# Variants of an antibody Fv against a bacterial GIY-YIG domain-containing protein

The target is a bacterial GIY-YIG domain-containing protein: MFFTYILKSVKDNKLYIGYTSDLRKRLKEHNSGLVKSTRPRKPLILVYYEAYASKQDAVKREHNLKLQAKALSQLKNRIKSSLEA

The starting Fv, with heavy (H:) and light (L:) chains each numbered sequentially: VH: QVQLVQSGAEVKKPGASVKVSCKASGYTITYRQIHWVRQAPGQGLEWMGYIPIGLGHTKYNEKFKGKATMTSDTSASTAYMELSSLRSDDTAVYYCARERLLLPAFFYWGQGTTVTVSS VL: DIVMTQSPSTLSASVGDRVTITCKASQSIGEELAWYQQKPGKAPKLLISDASLLLSGVPSRFSGSGSGTEFTLTISSLQPDDFATYFCQQNYGTTYTFGQGTKLEIK

Modelled complex:
Amino acid sequence: MFFTYILKSVKDNKLYIGYTSDLRKRLKEHNSGLVKSTRPRKPLILVYYEAYASKQDAVKREHNLKLQAKALSQLKNRIKSSLEA
Amino acid sequence: QVQLVQSGAEVKKPGASVKVSCKASGYTITYRQIHWVRQAPGQGLEWMGYIPIGLGHTKYNEKFKGKATMTSDTSASTAYMELSSLRSDDTAVYYCARERLLLPAFFYWGQGTTVTVSS
Amino acid sequence: DIVMTQSPSTLSASVGDRVTITCKASQSIGEELAWYQQKPGKAPKLLISDASLLLSGVPSRFSGSGSGTEFTLTISSLQPDDFATYFCQQNYGTTYTFGQGTKLEIK
């Protein structure tokens, strides 16, 4: 399985969007300072993920969430009633 | 239901300090940022900063550094903001507020705490 | 800091009117803008997130638009419950800033 995921930086309160084949390992890498783009932004918490059988689908979803404002906005609208209620 | 309940109104003299509380219910406060927003009488809203409960990295609006101190007690599910060396222009309503997980705007608000500083 | 400038400061209108409130950012903020309604003695209420995302339970007569530096809040047919003060807020920068507010008054 391949995952498209969203982290939130506790330090700057902003999102990070990525993909991985191993979500638990990747989160540990982020918080251990092993990911250059998030190193100054530690600690990060996992706030959302989607699972795909295809790497290509996960990568495409990550790209769309990063670069298409409508994709991220539609996701936020879809889950605004989820559990932080 | 998520609720933010703030401490009651305070009347203080110049030079005193005040500590406003914001008790959260309906969720675990840990890993959440509690924001503080002030509104002087007849004025607009002004963001003061936030505290990420249980994780450190408190962020202050530069205007309020040295004036405001934000702390928390995770066992009591409560955030605090202390204002020091009060002046009459610190008279305002002070709100605590929280975002939803992926919505960066303040969906949850406390009822506000009026702090009056009279000379 | 990113300065948010609302116009007008005060708006007089009648029930049934279409009203538009404008918010301008001192630099591009993408779509990272929220709109709030505040009634006297009450905490602000979130209406719109991400420039145009209408929150659940907010009447459909409210809408938001814009990106970059210019944003609008529109009320398509003003109701008595809509007389209040409205604030925009940016959440793009390292600090969060509000517009100065627009008071919507009955004409």

All structures and binding effects here come from computation rather than measurement.

## H:arginine 100 to glycine

H:Arg100, in CDR-H3, only grazes target Lys80. Is glycine here a gain-of-affinity replacement?

Yes, predicted affinity improves greatly, and this mutant becomes the parent sequence. The backbones of H:Gly100 and H:Leu101 now hydrogen-bond to target Lys8, and H:Gln33 bonds to the backbone of target Val10. Removing a bulky side chain probably lets the loop settle against the target.

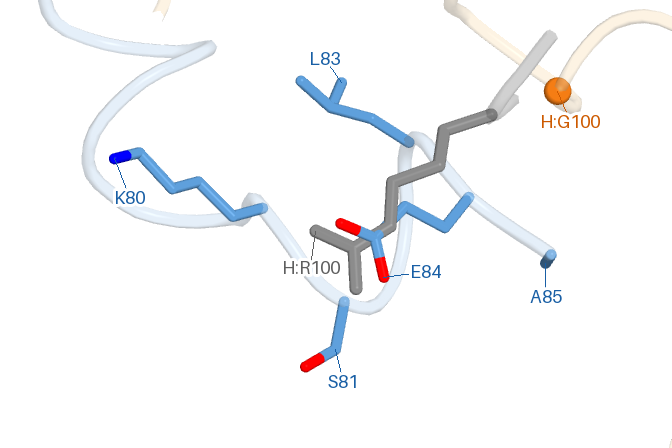
H:arginine 100 to glycine, with the old side chain gray, the new one orange, and target residues including Lys80, Leu83 and Glu84 blue. These views use one predicted model apiece and draw its polar contacts as dashes; a bond that most other predictions lack is treated as absent in the text.

## H:phenylalanine 107 to glycine

H:Phe107, in CDR-H3, rests against target Glu84. How would glycine change the binder's engagement?

It weakens predicted engagement, so phenylalanine stays. Glycine makes no steady target contact, and H:Pro52 loses touch with target Val10. The replacement likely leaves a gap beside target Glu84 and may loosen the loop.

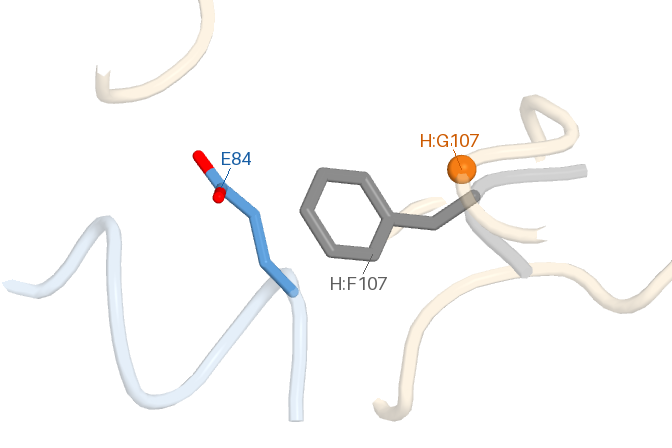
H:phenylalanine 107 to glycine, beside target Glu84.

## L:glycine 93 to alanine

The backbone of L:Gly93, in CDR-L3, hydrogen-bonds to target Lys14. Suppose someone swaps in alanine. Would that be an upgrade for binding?

No, the prediction is more of a wash, and the parent sequence stands. Alanine has no lasting target contact, which suggests that this hydrogen bond contributes little.

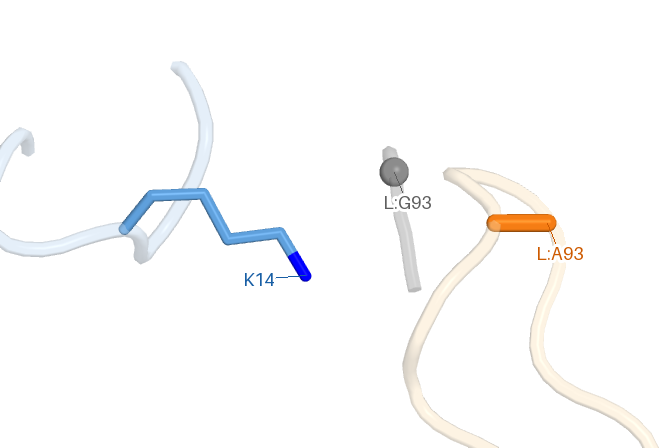
L:glycine 93 to alanine, beside target Lys14.

## H:arginine 32 to glutamine

H:Arg32, in CDR-H1, hydrogen-bonds to the backbone of target Ala85. Is the glutamine mutant predicted to improve on the parent sequence?

No, it is a large step backward and is dropped. Glutamine holds no steady contact. H:Arg98 also loses its bond to target Ala85, and H:Gly100 and H:Leu101 lose theirs to target Lys8, although H:Leu102 gains contacts with target Ile6 and Lys76. The disturbance seems to spread into CDR-H3.

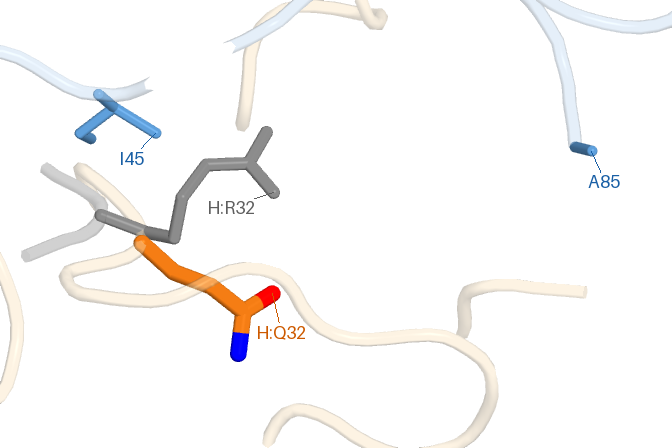
H:arginine 32 to glutamine, near target Ile45 and Ala85.

## H:arginine 32 to leucine

H:Arg32 still bonds to the backbone of target Ala85 in the parent sequence. Is leucine a gain-of-affinity replacement?

No, it sharply reduces predicted affinity and is not kept. Leucine finds no stable contact, H:Leu55 leaves target Pro43, and H:Leu102 loses its backbone bond with target Leu83. Like glutamine, leucine apparently gives up arginine's hold without supplying anything in return.

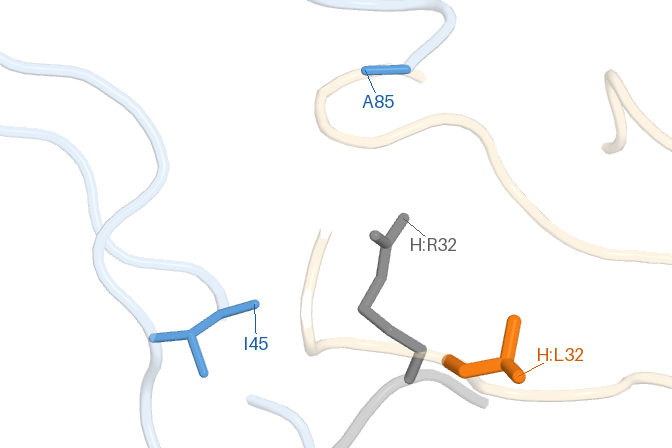
H:arginine 32 to leucine, near target Ile45 and Ala85.

## H:leucine 102 to alanine

H:Leu102, in CDR-H3, lies against target Leu15, Val47 and Leu83, and bonds backbone to backbone with the last. How would alanine change engagement?

It strengthens modelled engagement and is carried forward. Alanine keeps the backbone bond and still touches target Val47 and Leu83, though not Leu15. Elsewhere, H:Gln33, H:Tyr50 and H:Pro52 lose contacts with target Asn13, Lys11 and Val10, respectively. These losses do not explain the gain, but a smaller side chain may fit this hydrophobic patch with less strain.

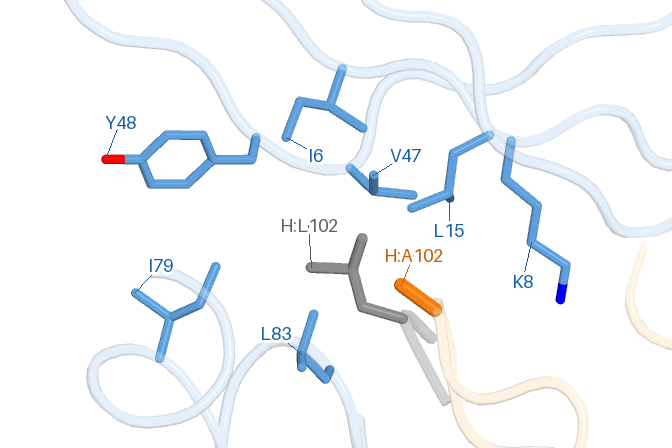
H:leucine 102 to alanine, among target residues including Leu15, Val47 and Leu83.

## H:phenylalanine 107 to leucine

Suppose leucine replaces H:Phe107, whose ring leans on target Glu84. Would that be an upgrade?

No, predicted binding is about the same, and phenylalanine remains. Leucine also lies against target Glu84. Given the result with glycine, the position seems to need bulk but not necessarily an aromatic ring.

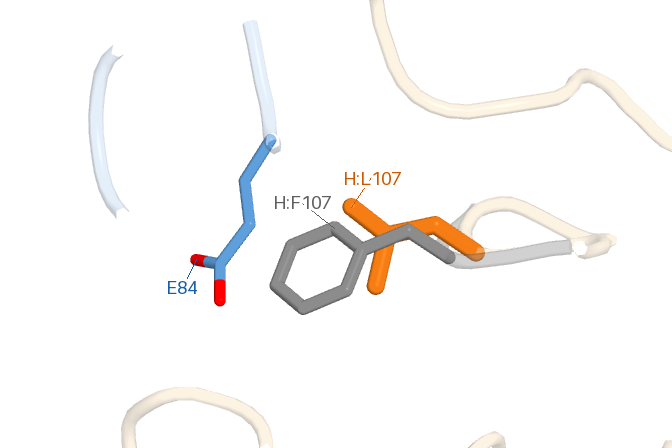
H:phenylalanine 107 to leucine, beside target Glu84.

## H:arginine 32 to phenylalanine and H:glutamate 99 to proline

H:Arg32 hydrogen-bonds to the backbone of target Ala85, and H:Glu99, in CDR-H3, to target Asn13. Is a mutant with phenylalanine and proline in their respective places predicted to be an improvement?

Yes, and it becomes the parent sequence. H:Phe32 brushes target Lys8, Val10 and Ala85, while H:Pro99 just reaches target Asn13. Hydrogen bonds form from H:Tyr31 to target Lys8 and from H:Gln33 to target Lys11 and Asn13. Meanwhile H:Tyr31 leaves target Val10 and Pro43, and L:Tyr96 loses its bond to target Asn13. The pair may reseat the loops enough to make arginine dispensable, but neither replacement can be credited alone.

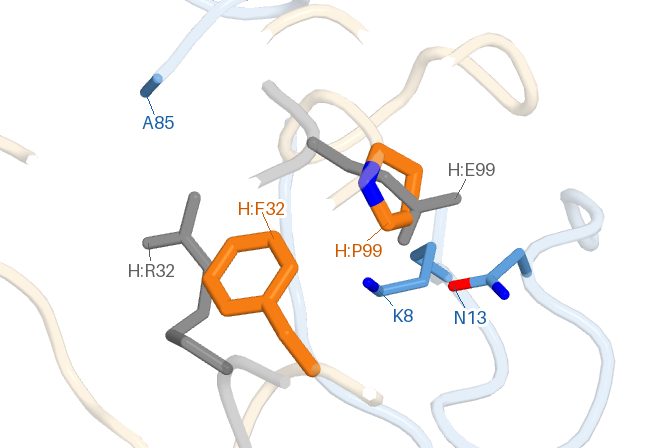
H:arginine 32 to phenylalanine and H:glutamate 99 to proline, with target Lys8, Asn13 and Ala85.

## H:tyrosine 50 to glutamate

H:Tyr50, in CDR-H2, now makes only glancing contact with target Lys11. Is glutamate a gain-of-affinity replacement?

No, predicted affinity is essentially unchanged, so tyrosine stays. Glutamate likewise skims the lysine and forms no salt bridge, while target Asn13 trades its bond with H:Gln33 for contact with H:Pro99. A nearby opposite charge is apparently not enough.

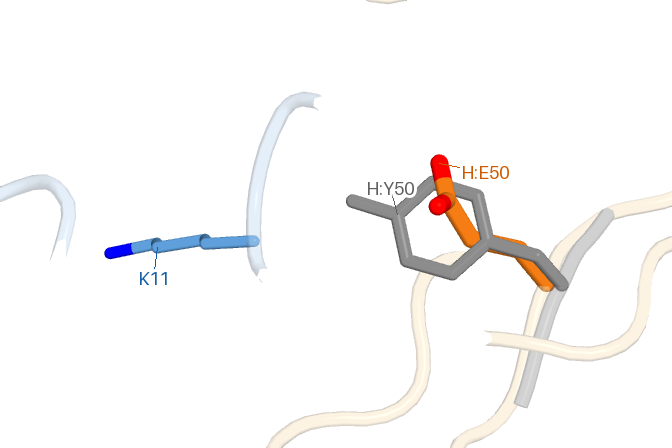
H:tyrosine 50 to glutamate, near target Lys11.

## H:proline 104 to glutamate

H:Pro104, in CDR-H3, scarcely meets target Asn13. How would glutamate change engagement?

It leaves computed engagement about the same and is not adopted. Glutamate forms a salt bridge with target Lys14, and H:Tyr50 and H:Leu55 gain contacts, but H:Gln33 loses its bond to target Asn13. That loss and the cost of stripping water from the charges may offset the gains.

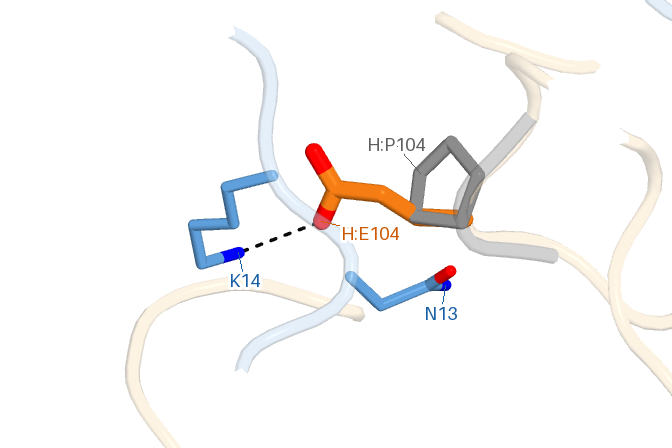
H:proline 104 to glutamate, with target Asn13 and Lys14.

## H:alanine 102 to isoleucine

H:Ala102 nestles against target Leu83 and bonds with its backbone. Suppose someone swaps in isoleucine. Would that be an upgrade?

No, it is a large predicted downgrade, and alanine stays. Isoleucine reaches target Leu15, Val47 and Leu83, but both it and H:Leu101 lose their backbone bonds with Leu83, and H:Leu103 leaves target Glu84. A side chain branched so near the backbone probably pries the main chains apart, outweighing the added hydrophobic contact.

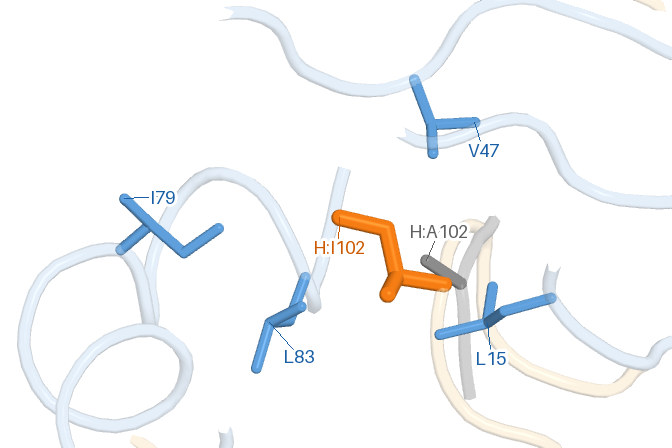
H:alanine 102 to isoleucine, with target Leu15, Val47, Ile79 and Leu83.

## H:alanine 102 to glycine

H:Ala102 offers target Leu83 both close contact and a backbone bond. Is the glycine mutant predicted to improve on it?

No, the two are roughly equal, and the parent sequence is retained. Glycine gives up the packing but keeps the bond, while H:Leu55 and H:Pro99 gain contacts with target Pro43 and Asn13. Backbone fit seems to matter more here than filling the patch.

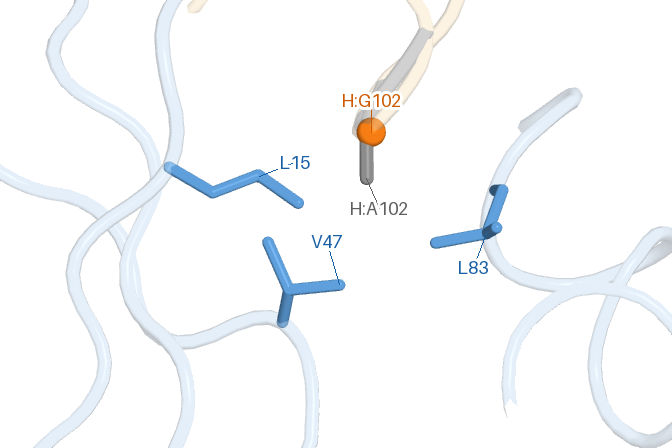
H:alanine 102 to glycine, with target Leu15, Val47 and Leu83.

## H:leucine 101 to glycine

H:Leu101, in CDR-H3, presses against target Val47 and Ala85 and pairs its backbone with target Leu83 and Ala85. Is glycine a gain-of-affinity replacement?

No, it reduces predicted affinity, so leucine remains. Glycine still makes backbone bonds, now with target Leu83 and Glu84, but the hydrophobic contacts vanish. Unlike H:Ala102, this residue appears to need its side chain.

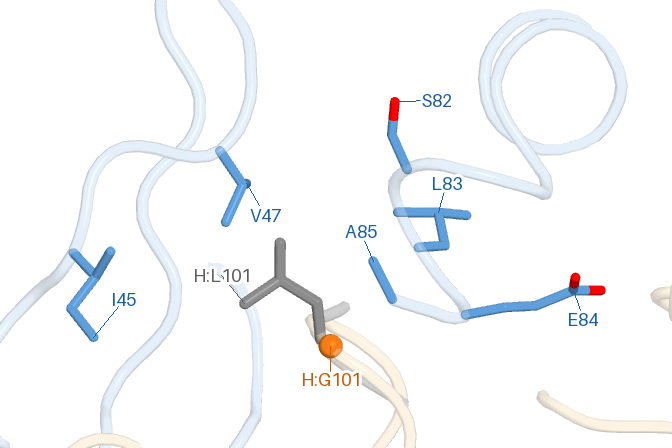
H:leucine 101 to glycine, with target residues including Val47, Leu83, Glu84 and Ala85.

## H:histidine 57 to isoleucine and H:glycine 100 to arginine

H:His57, in CDR-H2, rests on target Lys11, while H:Gly100 lightly contacts target Lys8 and Leu83 through Ala85. How would isoleucine and arginine, respectively, change engagement?

They greatly weaken predicted engagement, and neither is kept. Isoleucine has no steady contact. Arginine forms a salt bridge with target Glu84, but H:Leu103 and H:Phe107 lose their hold on that residue. Crowding is plausible, though this mutant cannot separate the two replacements.

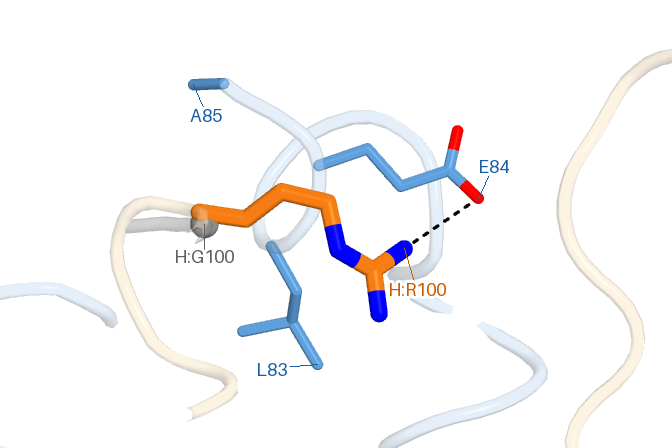
H:glycine 100 to arginine, with target Leu83, Glu84 and Ala85.

## H:glycine 100 to arginine

Suppose only H:Gly100, which skirts target Lys8 and Leu83 through Ala85, becomes arginine. Would that be an upgrade?

No, it is a large predicted downgrade, and glycine stays. The salt bridge with target Glu84 again forms as H:Leu103 and H:Phe107 lose contact there. Arginine alone is enough for a steep fall, probably because its bulk displaces its neighbours.

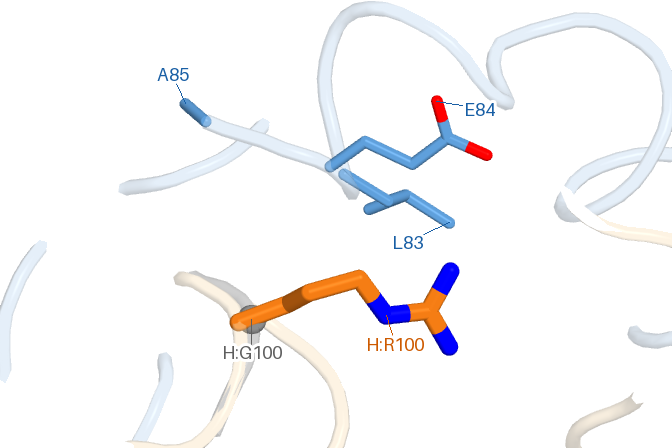
H:glycine 100 to arginine, beside target Leu83, Glu84 and Ala85.

## H:glutamine 33 to aspartate and L:leucine 55 to glutamate

H:Gln33, in CDR-H1, hydrogen-bonds to target Asn13 and the backbones of target Val10 and Lys11. L:Leu55, in CDR-L2, sits against target Glu84. Is a mutant with aspartate and glutamate in their respective places predicted to be an improvement?

No, it is a large step backward and is dropped. The complex cannot be modelled reliably, so its contacts are unknown. Aspartate lacks glutamine's hydrogen-bond donor, and glutamate could repel target Glu84, so either or both may be responsible.

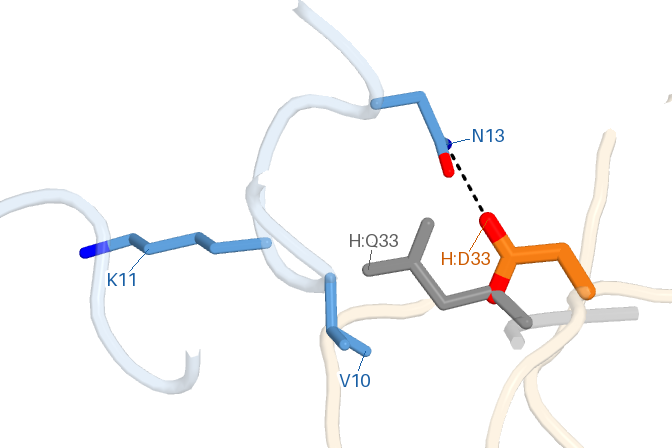
H:glutamine 33 to aspartate, with target Val10, Lys11 and Asn13.

## Which design ranks highest?

The best design carries H:arginine 32 to phenylalanine, H:glutamate 99 to proline, H:arginine 100 to glycine and H:leucine 102 to alanine. It is predicted to bind far better than the starting Fv, with a confidently modelled interface.

Its sequence is: VH: QVQLVQSGAEVKKPGASVKVSCKASGYTITYFQIHWVRQAPGQGLEWMGYIPIGLGHTKYNEKFKGKATMTSDTSASTAYMELSSLRSDDTAVYYCARPGLALPAFFYWGQGTTVTVSS VL: DIVMTQSPSTLSASVGDRVTITCKASQSIGEELAWYQQKPGKAPKLLISDASLLLSGVPSRFSGSGSGTEFTLTISSLQPDDFATYFCQQNYGTTYTFGQGTKLEIK

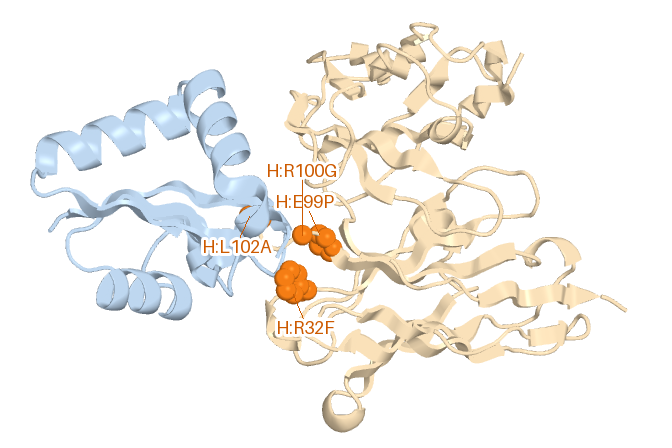
The final complex, with the target pale blue, the binder pale orange and side chains that differ from the start as orange spheres.

## What does this target want from a binder?

The predictions favor a CDR-H3 that pairs its backbone with target Leu83 and Ala85. That means glycine at H:100, alanine or glycine at H:102, a hydrophobic side chain at H:101 against target Val47, and phenylalanine or leucine at H:107 against target Glu84. H:Phe32 and H:Pro99 are favored as a pair.

Around this core, H:Tyr31 and H:Gln33 hydrogen-bond to the target stretch from Lys8 to Asn13. The acidic L:Glu32 and L:Asp50 form salt bridges with target Lys14 and Lys76, while L:Leu53 and L:Leu55 lie along the target's helical surface.

The predictions disfavor arginine at H:100, bulk at H:102 (especially isoleucine), glycine at H:101 or H:107, glutamine or leucine at H:32, and acidic residues placed together at H:33 and L:55. They favor preserving the close fit of CDR-H3 over adding a salt bridge or hydrophobic contact that disturbs it.